# Fitting a helical minibinder to a mixed surface

How does one small protein satisfy a greasy helix and a polar sheet at once? The target here, a secreted protein, offers a helix rich in leucine and alanine beside strands and loops that mix aromatic rings with charges of both signs. An 85-residue minibinder has to lie across both. All structures and binding effects below are computed predictions, with no laboratory measurement behind them.

The target sequence: MKAALTISLLLAALAAAPATHAATPTIAPPGTATLEALLACKAGSNFSAADAIDALQAAGLAKKPGGTFEPEDKPVALFGGTVTSADVNVAEGEKSIFVYLNGVDSQRLAKSWSVTTVNEHANTEEPSYVKRIDKRHTLHVIAGDDYEGYSAAVKCQITP

The starting binder: GREAVERRIEDFQRDLRKTAFYRVLLRVHHQLRSGRLLGDPARGRRIAAELFAEGMEDPDIRREKEHWMRLAAEIEEAVEALLAA

Each step mutates the reference, meaning the best design so far, and is compared with it. Mutated residues belong to the binder, and the partners they touch belong to the target.

## Arginines along the interface

What does L16→G/R23→Y/R46→W do? L16 rests on target L10, R23 pairs with E70 and hydrogen-bonds to the P65 backbone, and R46 pairs with E92. Predicted binding is greatly reduced, and no reliable bound arrangement emerges. Removing a hydrophobic contact and charge pairs together may be too much, though no mutation can be singled out. The starting design remains the reference.

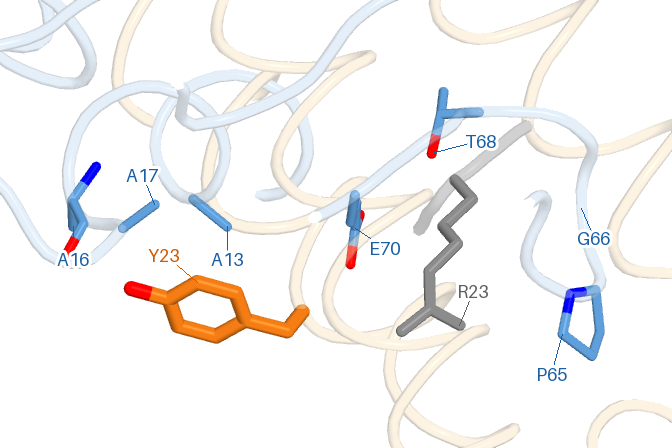
R23→Y, overlaid on the earlier design's pose near target P65, G66 and E70, with the old side chain gray, the new one orange and target residues blue. These views use one predicted model apiece and draw its polar contacts as dashes; the description keeps to bonds found in a majority of the models.

How about R33→L/R46→L/E76→K? R33 bonds to target D145, Y150 and the A143 backbone, R46 pairs with E92, and E76 touches K2 and L5 while hydrogen-bonding to T6. The variant is predicted to bind more weakly and is dropped. L33 only grazes Y150, L46 has no stable partner, and K76 just brushes L9. The lost polar bonds probably matter, since little replaces them.

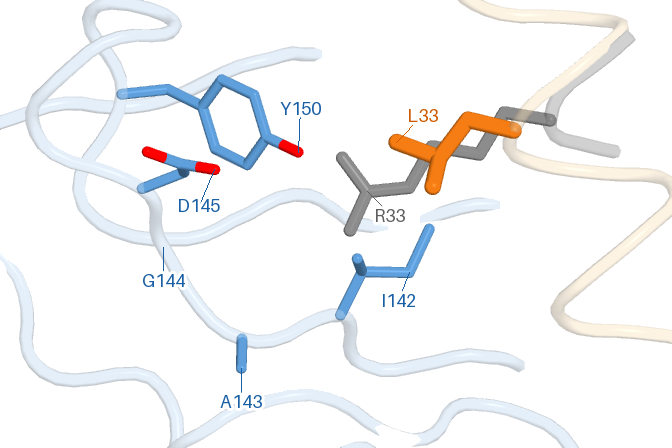
R33→L beside target A143, D145 and Y150.

## The end of helix 2 and the target's sheet

What happens with L38→E, where leucine leans on target H140 and Q157? Predicted binding is improved, and this becomes the reference. Glutamate keeps the H140 contact, forms a salt bridge with K155 and hydrogen-bonds to Q157. Pairing with these polar neighbors apparently outweighs the nearby negative charge of E94.

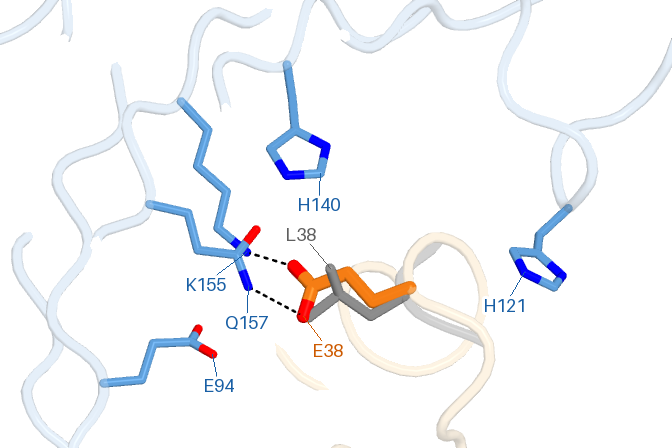
L38→E among target E94, H140, K155 and Q157.

And S34→F, replacing a serine that now hardly reaches target K155? Predicted binding is essentially unchanged, so the reference keeps serine. The ring settles against F98, Y100, I142 and K155, a natural home for it. Contacts lost elsewhere, binder R27 with target D87 and binder A72 with target T6, may offset that gain.

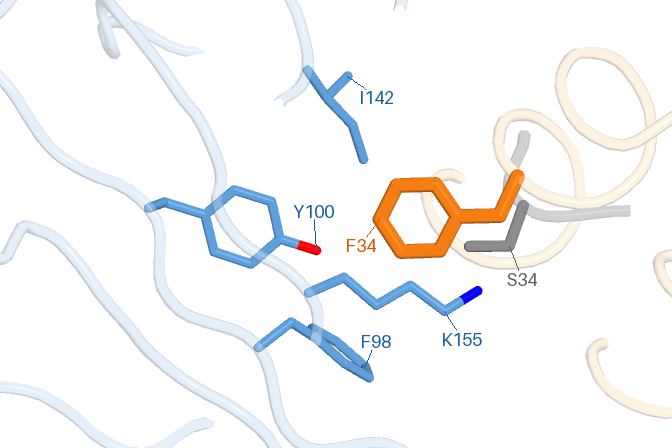
S34→F with target F98, Y100, I142 and K155.

## The turn at target P65 and G66

What follows from A20→M, at an alanine lying against target P65? The mutation is predicted to impair binding and is discarded. Methionine finds no partner beyond P65, while binder R23 loses its hydrogen bond to that proline's backbone. The larger side chain may nudge the turn out of place.

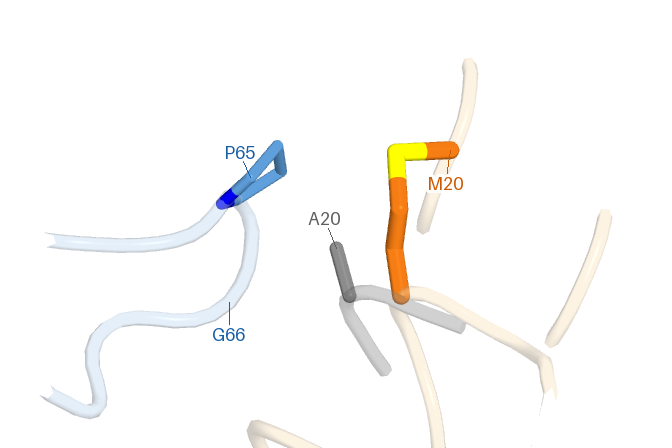
A20→M next to target P65 and G66.

How does R23→D fare? The arginine lies along target K64 and G66, bonds to the P65 backbone and pairs with E70. Predicted binding is reduced, and arginine stays. Aspartate does gain a salt bridge to K64 and hydrogen bonds to T68 and the G66 backbone. But it also sits near E70, and turning that attraction into repulsion likely costs more than the new bonds return.

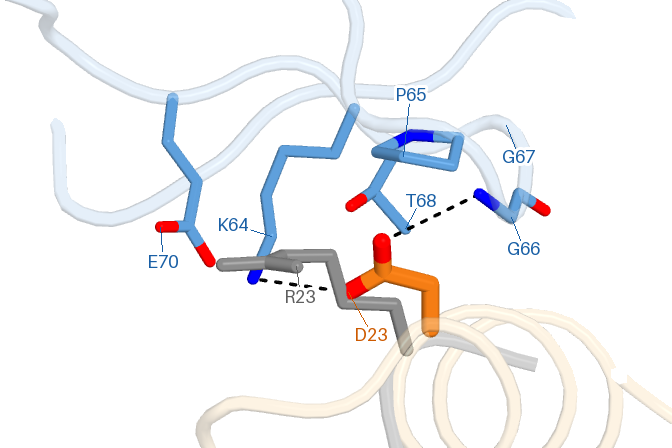
R23→D among target K64, P65, G66, T68 and E70.

## The middle of helix 2

What comes of H30→R/S34→F/E50→Q? H30 hydrogen-bonds to target Y100, S34 skims K155, and E50 sits near the like-charged E92. This design is predicted to bind more tightly, and all three mutations enter the reference. R30 lies against Y100, forms salt bridges with D87 and E148, and hydrogen-bonds to S85. F34 covers F98, Y100 and I142, while Q50 sheds the negative charge and bonds to the V90 backbone. Binder R27 also gains hydrogen bonds to target N89 and the V88 backbone. Since S34→F alone made little difference, the gain probably involves the other mutations or their combination.

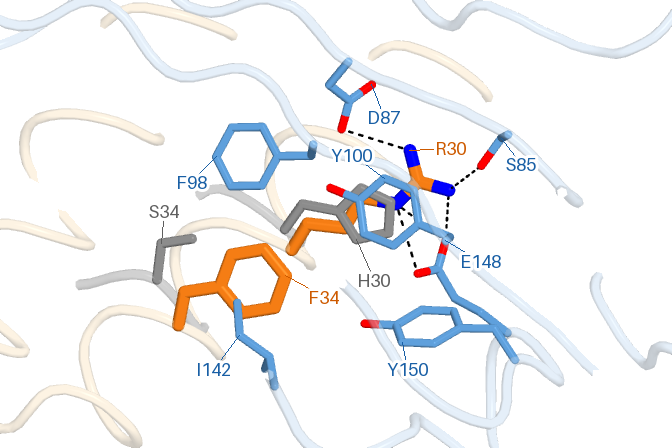
H30→R and S34→F with target S85, D87, F98, Y100, I142 and E148.

What is the effect of R30→N/R33→F/L51→Q? R30 holds target D87, E148 and S85. R33 now pairs with E126 and bonds to Y150 and the A143 and G144 backbone, while L51 touches N89. Predicted binding is reduced, so the reference stands. N30 hydrogen-bonds to Y100, F33 meets I142, and Q51 bonds to N89. Neutral replacements cannot keep the arginines' salt bridges, a likely cause of the decline.

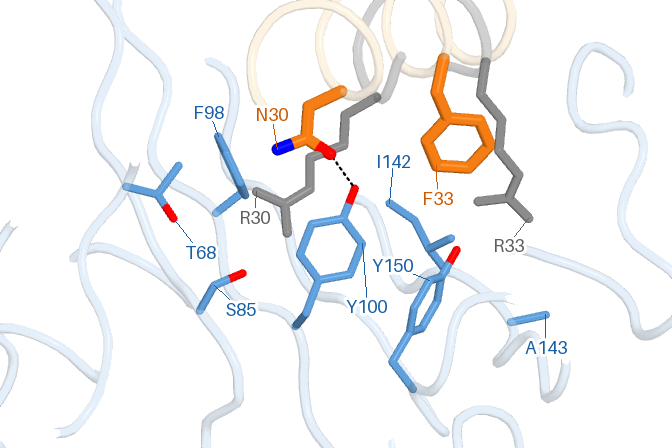
R30→N and R33→F near target S85, F98, Y100, I142 and Y150.

What about R30→V alone, at the arginine linking target S85, D87 and E148? The variant is predicted to bind far more weakly and is set aside. Valine touches F98 and Y100 but makes none of the polar bonds. Binder R27 also lets go of target V88 and N89, and binder R33 of target E126. This suggests that R30 both pairs with the acids and steadies its neighbors.

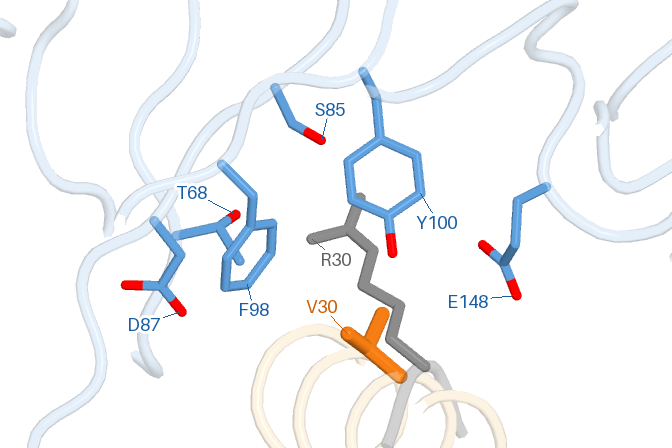
R30→V among target S85, D87, F98, Y100 and E148.

## The rim and the target's helix

How does the interface respond to G39→R, at a loop glycine that just brushes target H121? Predicted binding is reduced, and glycine is kept. The arginine comes close to target R132, and binder R33 and L37 lose contact with target E126. Repulsion is a plausible cause, as is the loss of glycine's backbone freedom.

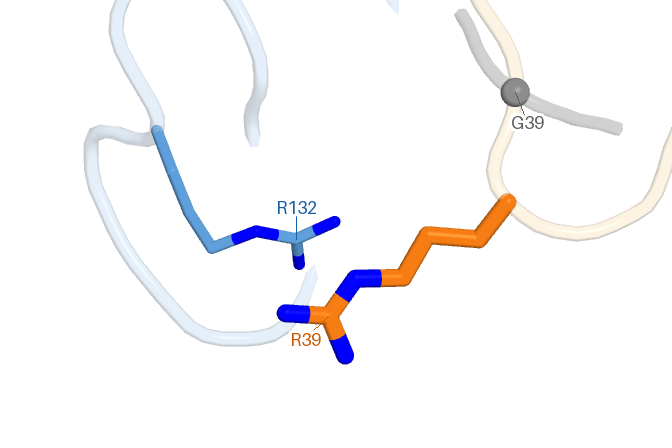
G39→R near target R132, with the old binder overlaid on the new pose.

Where does Q13→N/L51→V/E76→A lead? Q13 touches target A13, L51 touches N89, and E76 lies on L5 and hydrogen-bonds to T6. Predicted binding is about the same, and the reference holds. N13 still meets A13, V51 scarcely reaches N89, and A76 keeps only L5. The bonds to T6 seem dispensable, at least in this combination.

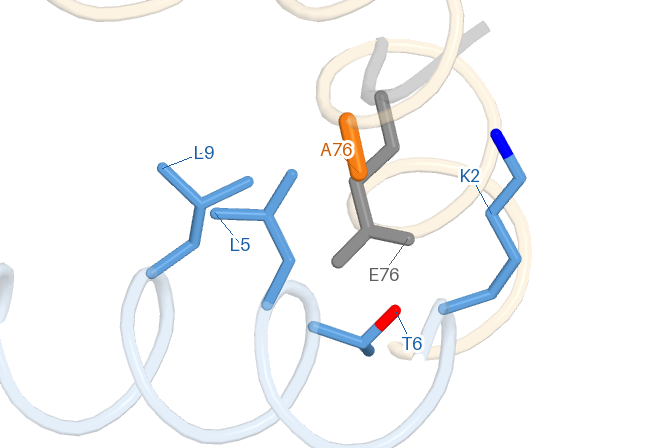
E76→A beside target K2, L5, T6 and L9.

What of H29→R, where histidine touches target L11 and E148 and hydrogen-bonds to D145? The mutation leaves predicted binding about level and is not adopted. Arginine forms salt bridges with D145 and E148 and lies against L14 and Y147. The contacts do not explain why this favorable-looking chemistry brings no gain.

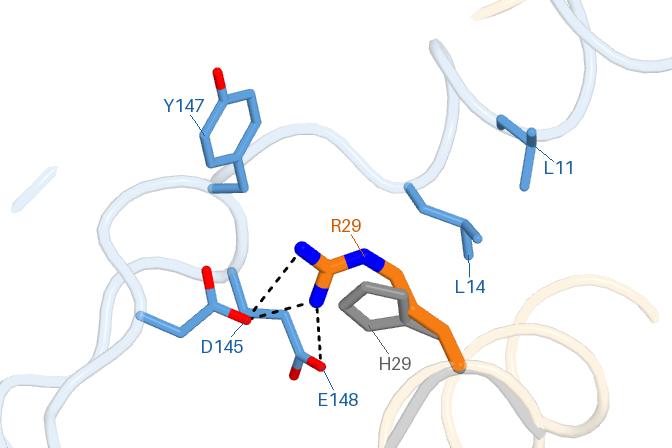
H29→R with target L14, D145, Y147 and E148.

## Helix 2 and its flanking helices

What does H29→V/R30→F/E38→Q bring? H29 bonds to target D145, R30 to S85, D87 and E148, and E38 to K155. Together the mutations are predicted to impair binding, and none is kept. V29 touches L14 and E148, F30 spreads over F98, Y100, I142 and K155, and Q38 hydrogen-bonds to Q157. Broad nonpolar contact appears to be a poor exchange for the lost salt bridges.

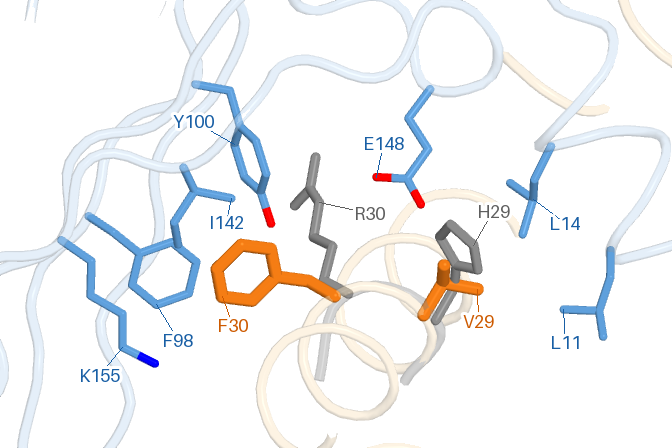
R30→F and H29→V with target L14, F98, Y100, I142 and E148.

Does Q13→R matter, at a glutamine resting on target A13? Predicted binding is virtually unchanged, and glutamine remains. Arginine only skims target A12, A13 and A16, which offer no charge for it to pair with.

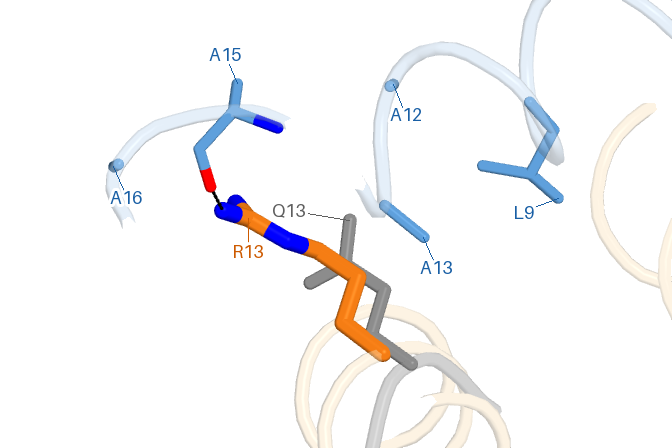
Q13→R near target A12, A13 and A16.

And L16→F, at the leucine touching target L10? The variant is predicted to bind about as well as the reference, which is retained. Phenylalanine makes no lasting contact with the target, so this touch on L10 probably contributes little.

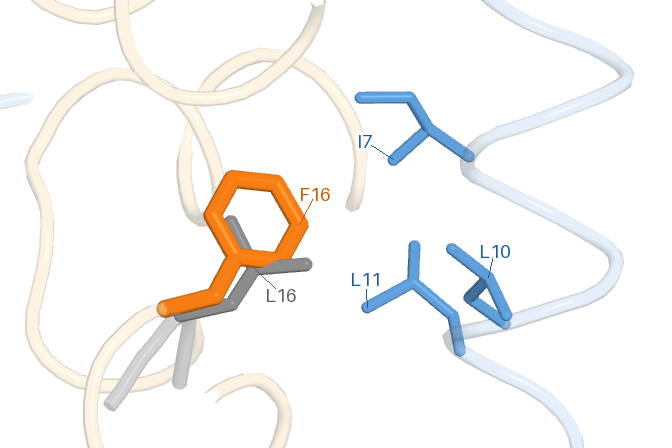
L16→F beside target I7, L10 and L11.

How does R30→D/R33→L/L51→F turn out? R30 pairs with target D87 and E148, R33 with E126, and L51 touches N89. Weaker binding is predicted, so the mutations are left behind. D30 touches F98 and hydrogen-bonds to Y100, L33 hardly reaches Y100 or Y150, and F51 stays on N89. The vanished salt bridges are the likeliest cause, though the three effects cannot be separated.

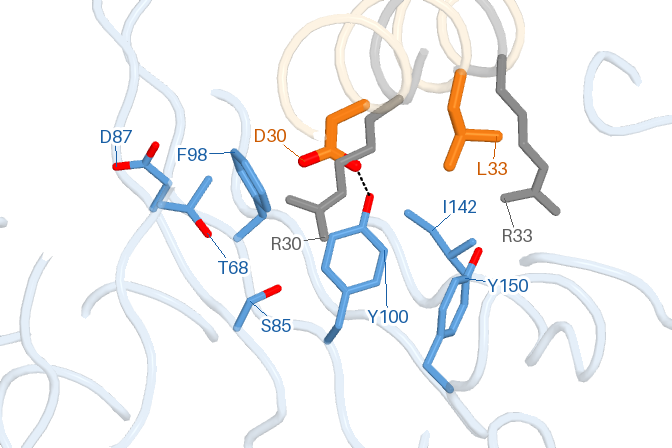
R30→D and R33→L among target D87, F98, Y100 and Y150.

What changes with F34→L, whose ring covers target F98, Y100 and I142? Predicted binding is nearly unchanged, and phenylalanine stays. Leucine gives up Y100 but keeps F98 and I142. As with the earlier serine comparison, the position seems tolerant.

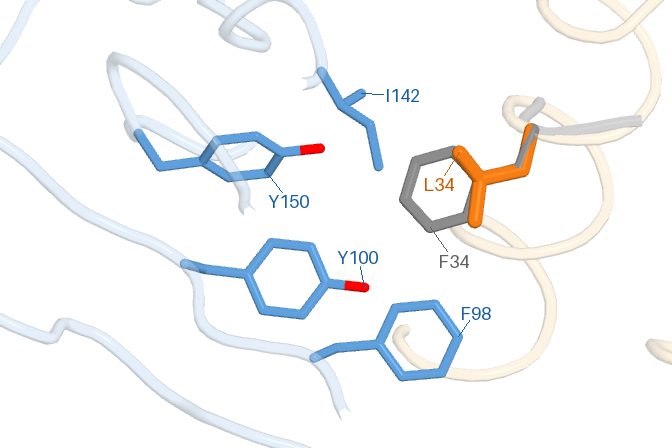
F34→L against target F98, Y100 and I142.

What results from R17→K/L26→R/E76→F? R17 hydrogen-bonds to the target's A13 backbone, L26 touches L14 and E148, and E76 bonds to T6. Predicted binding shows no clear change, and the reference is kept. K17 makes only glancing contacts, R26 adds a salt bridge to E70, and F76 lies along L5, T6, S8 and L9. Gains and losses may cancel.

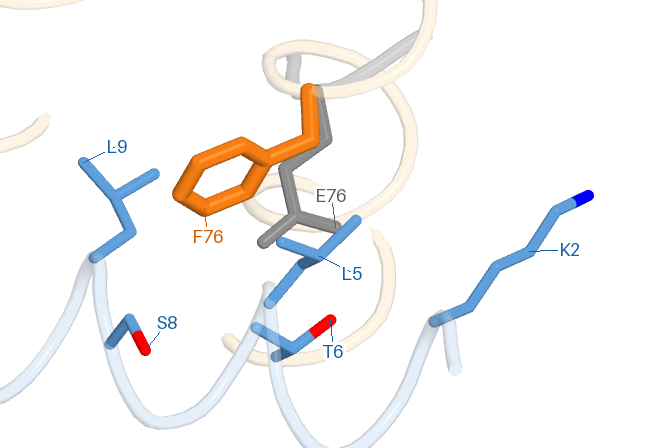
E76→F along target L5, T6, S8 and L9.

## What this target wants

The best design carries H30→R/S34→F/L38→E/E50→Q. It is predicted to bind far more tightly than the start, with a confidently modelled interface.

Its sequence: GREAVERRIEDFQRDLRKTAFYRVLLRVHRQLRFGRLEGDPARGRRIAAQLFAEGMEDPDIRREKEHWMRLAAEIEEAVEALLAA

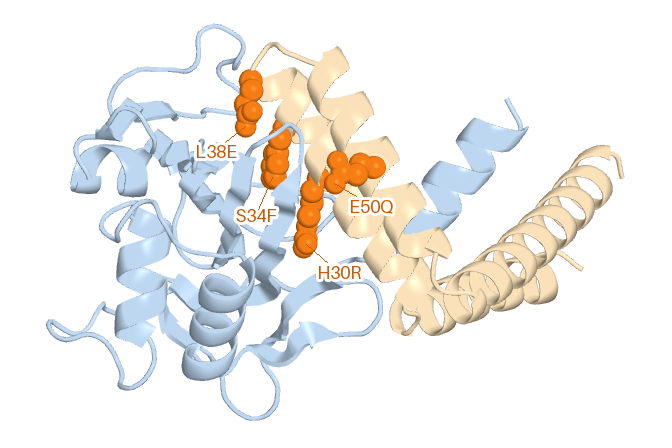
The final complex, with the target pale blue, the binder pale orange and side chains that differ from the start as orange spheres.

The predictions favor matched charges along binder helix 2. The clearest case is arginine at 30, reaching target D87 and E148: every variant that replaced it fared worse. They also favor arginine at 23 opposite target E70 and glutamate at 38 opposite target K155. Arginine at 33 and neutral glutamine at 50 look useful too, though neither position was changed alone.

Binder F12, L16, L25 and I75 supply nonpolar cover for target L9 and L10, and phenylalanine or leucine at 34 suits the patch around target F98 and I142. Binder positions 13, 16, 29 and 76 accept some substitutions with little predicted effect. The predictions favor keeping alanine at 20 and glycine at 39. They argue against placing like charges near target E70 or R132, and against trading the central salt bridges for hydrophobic bulk.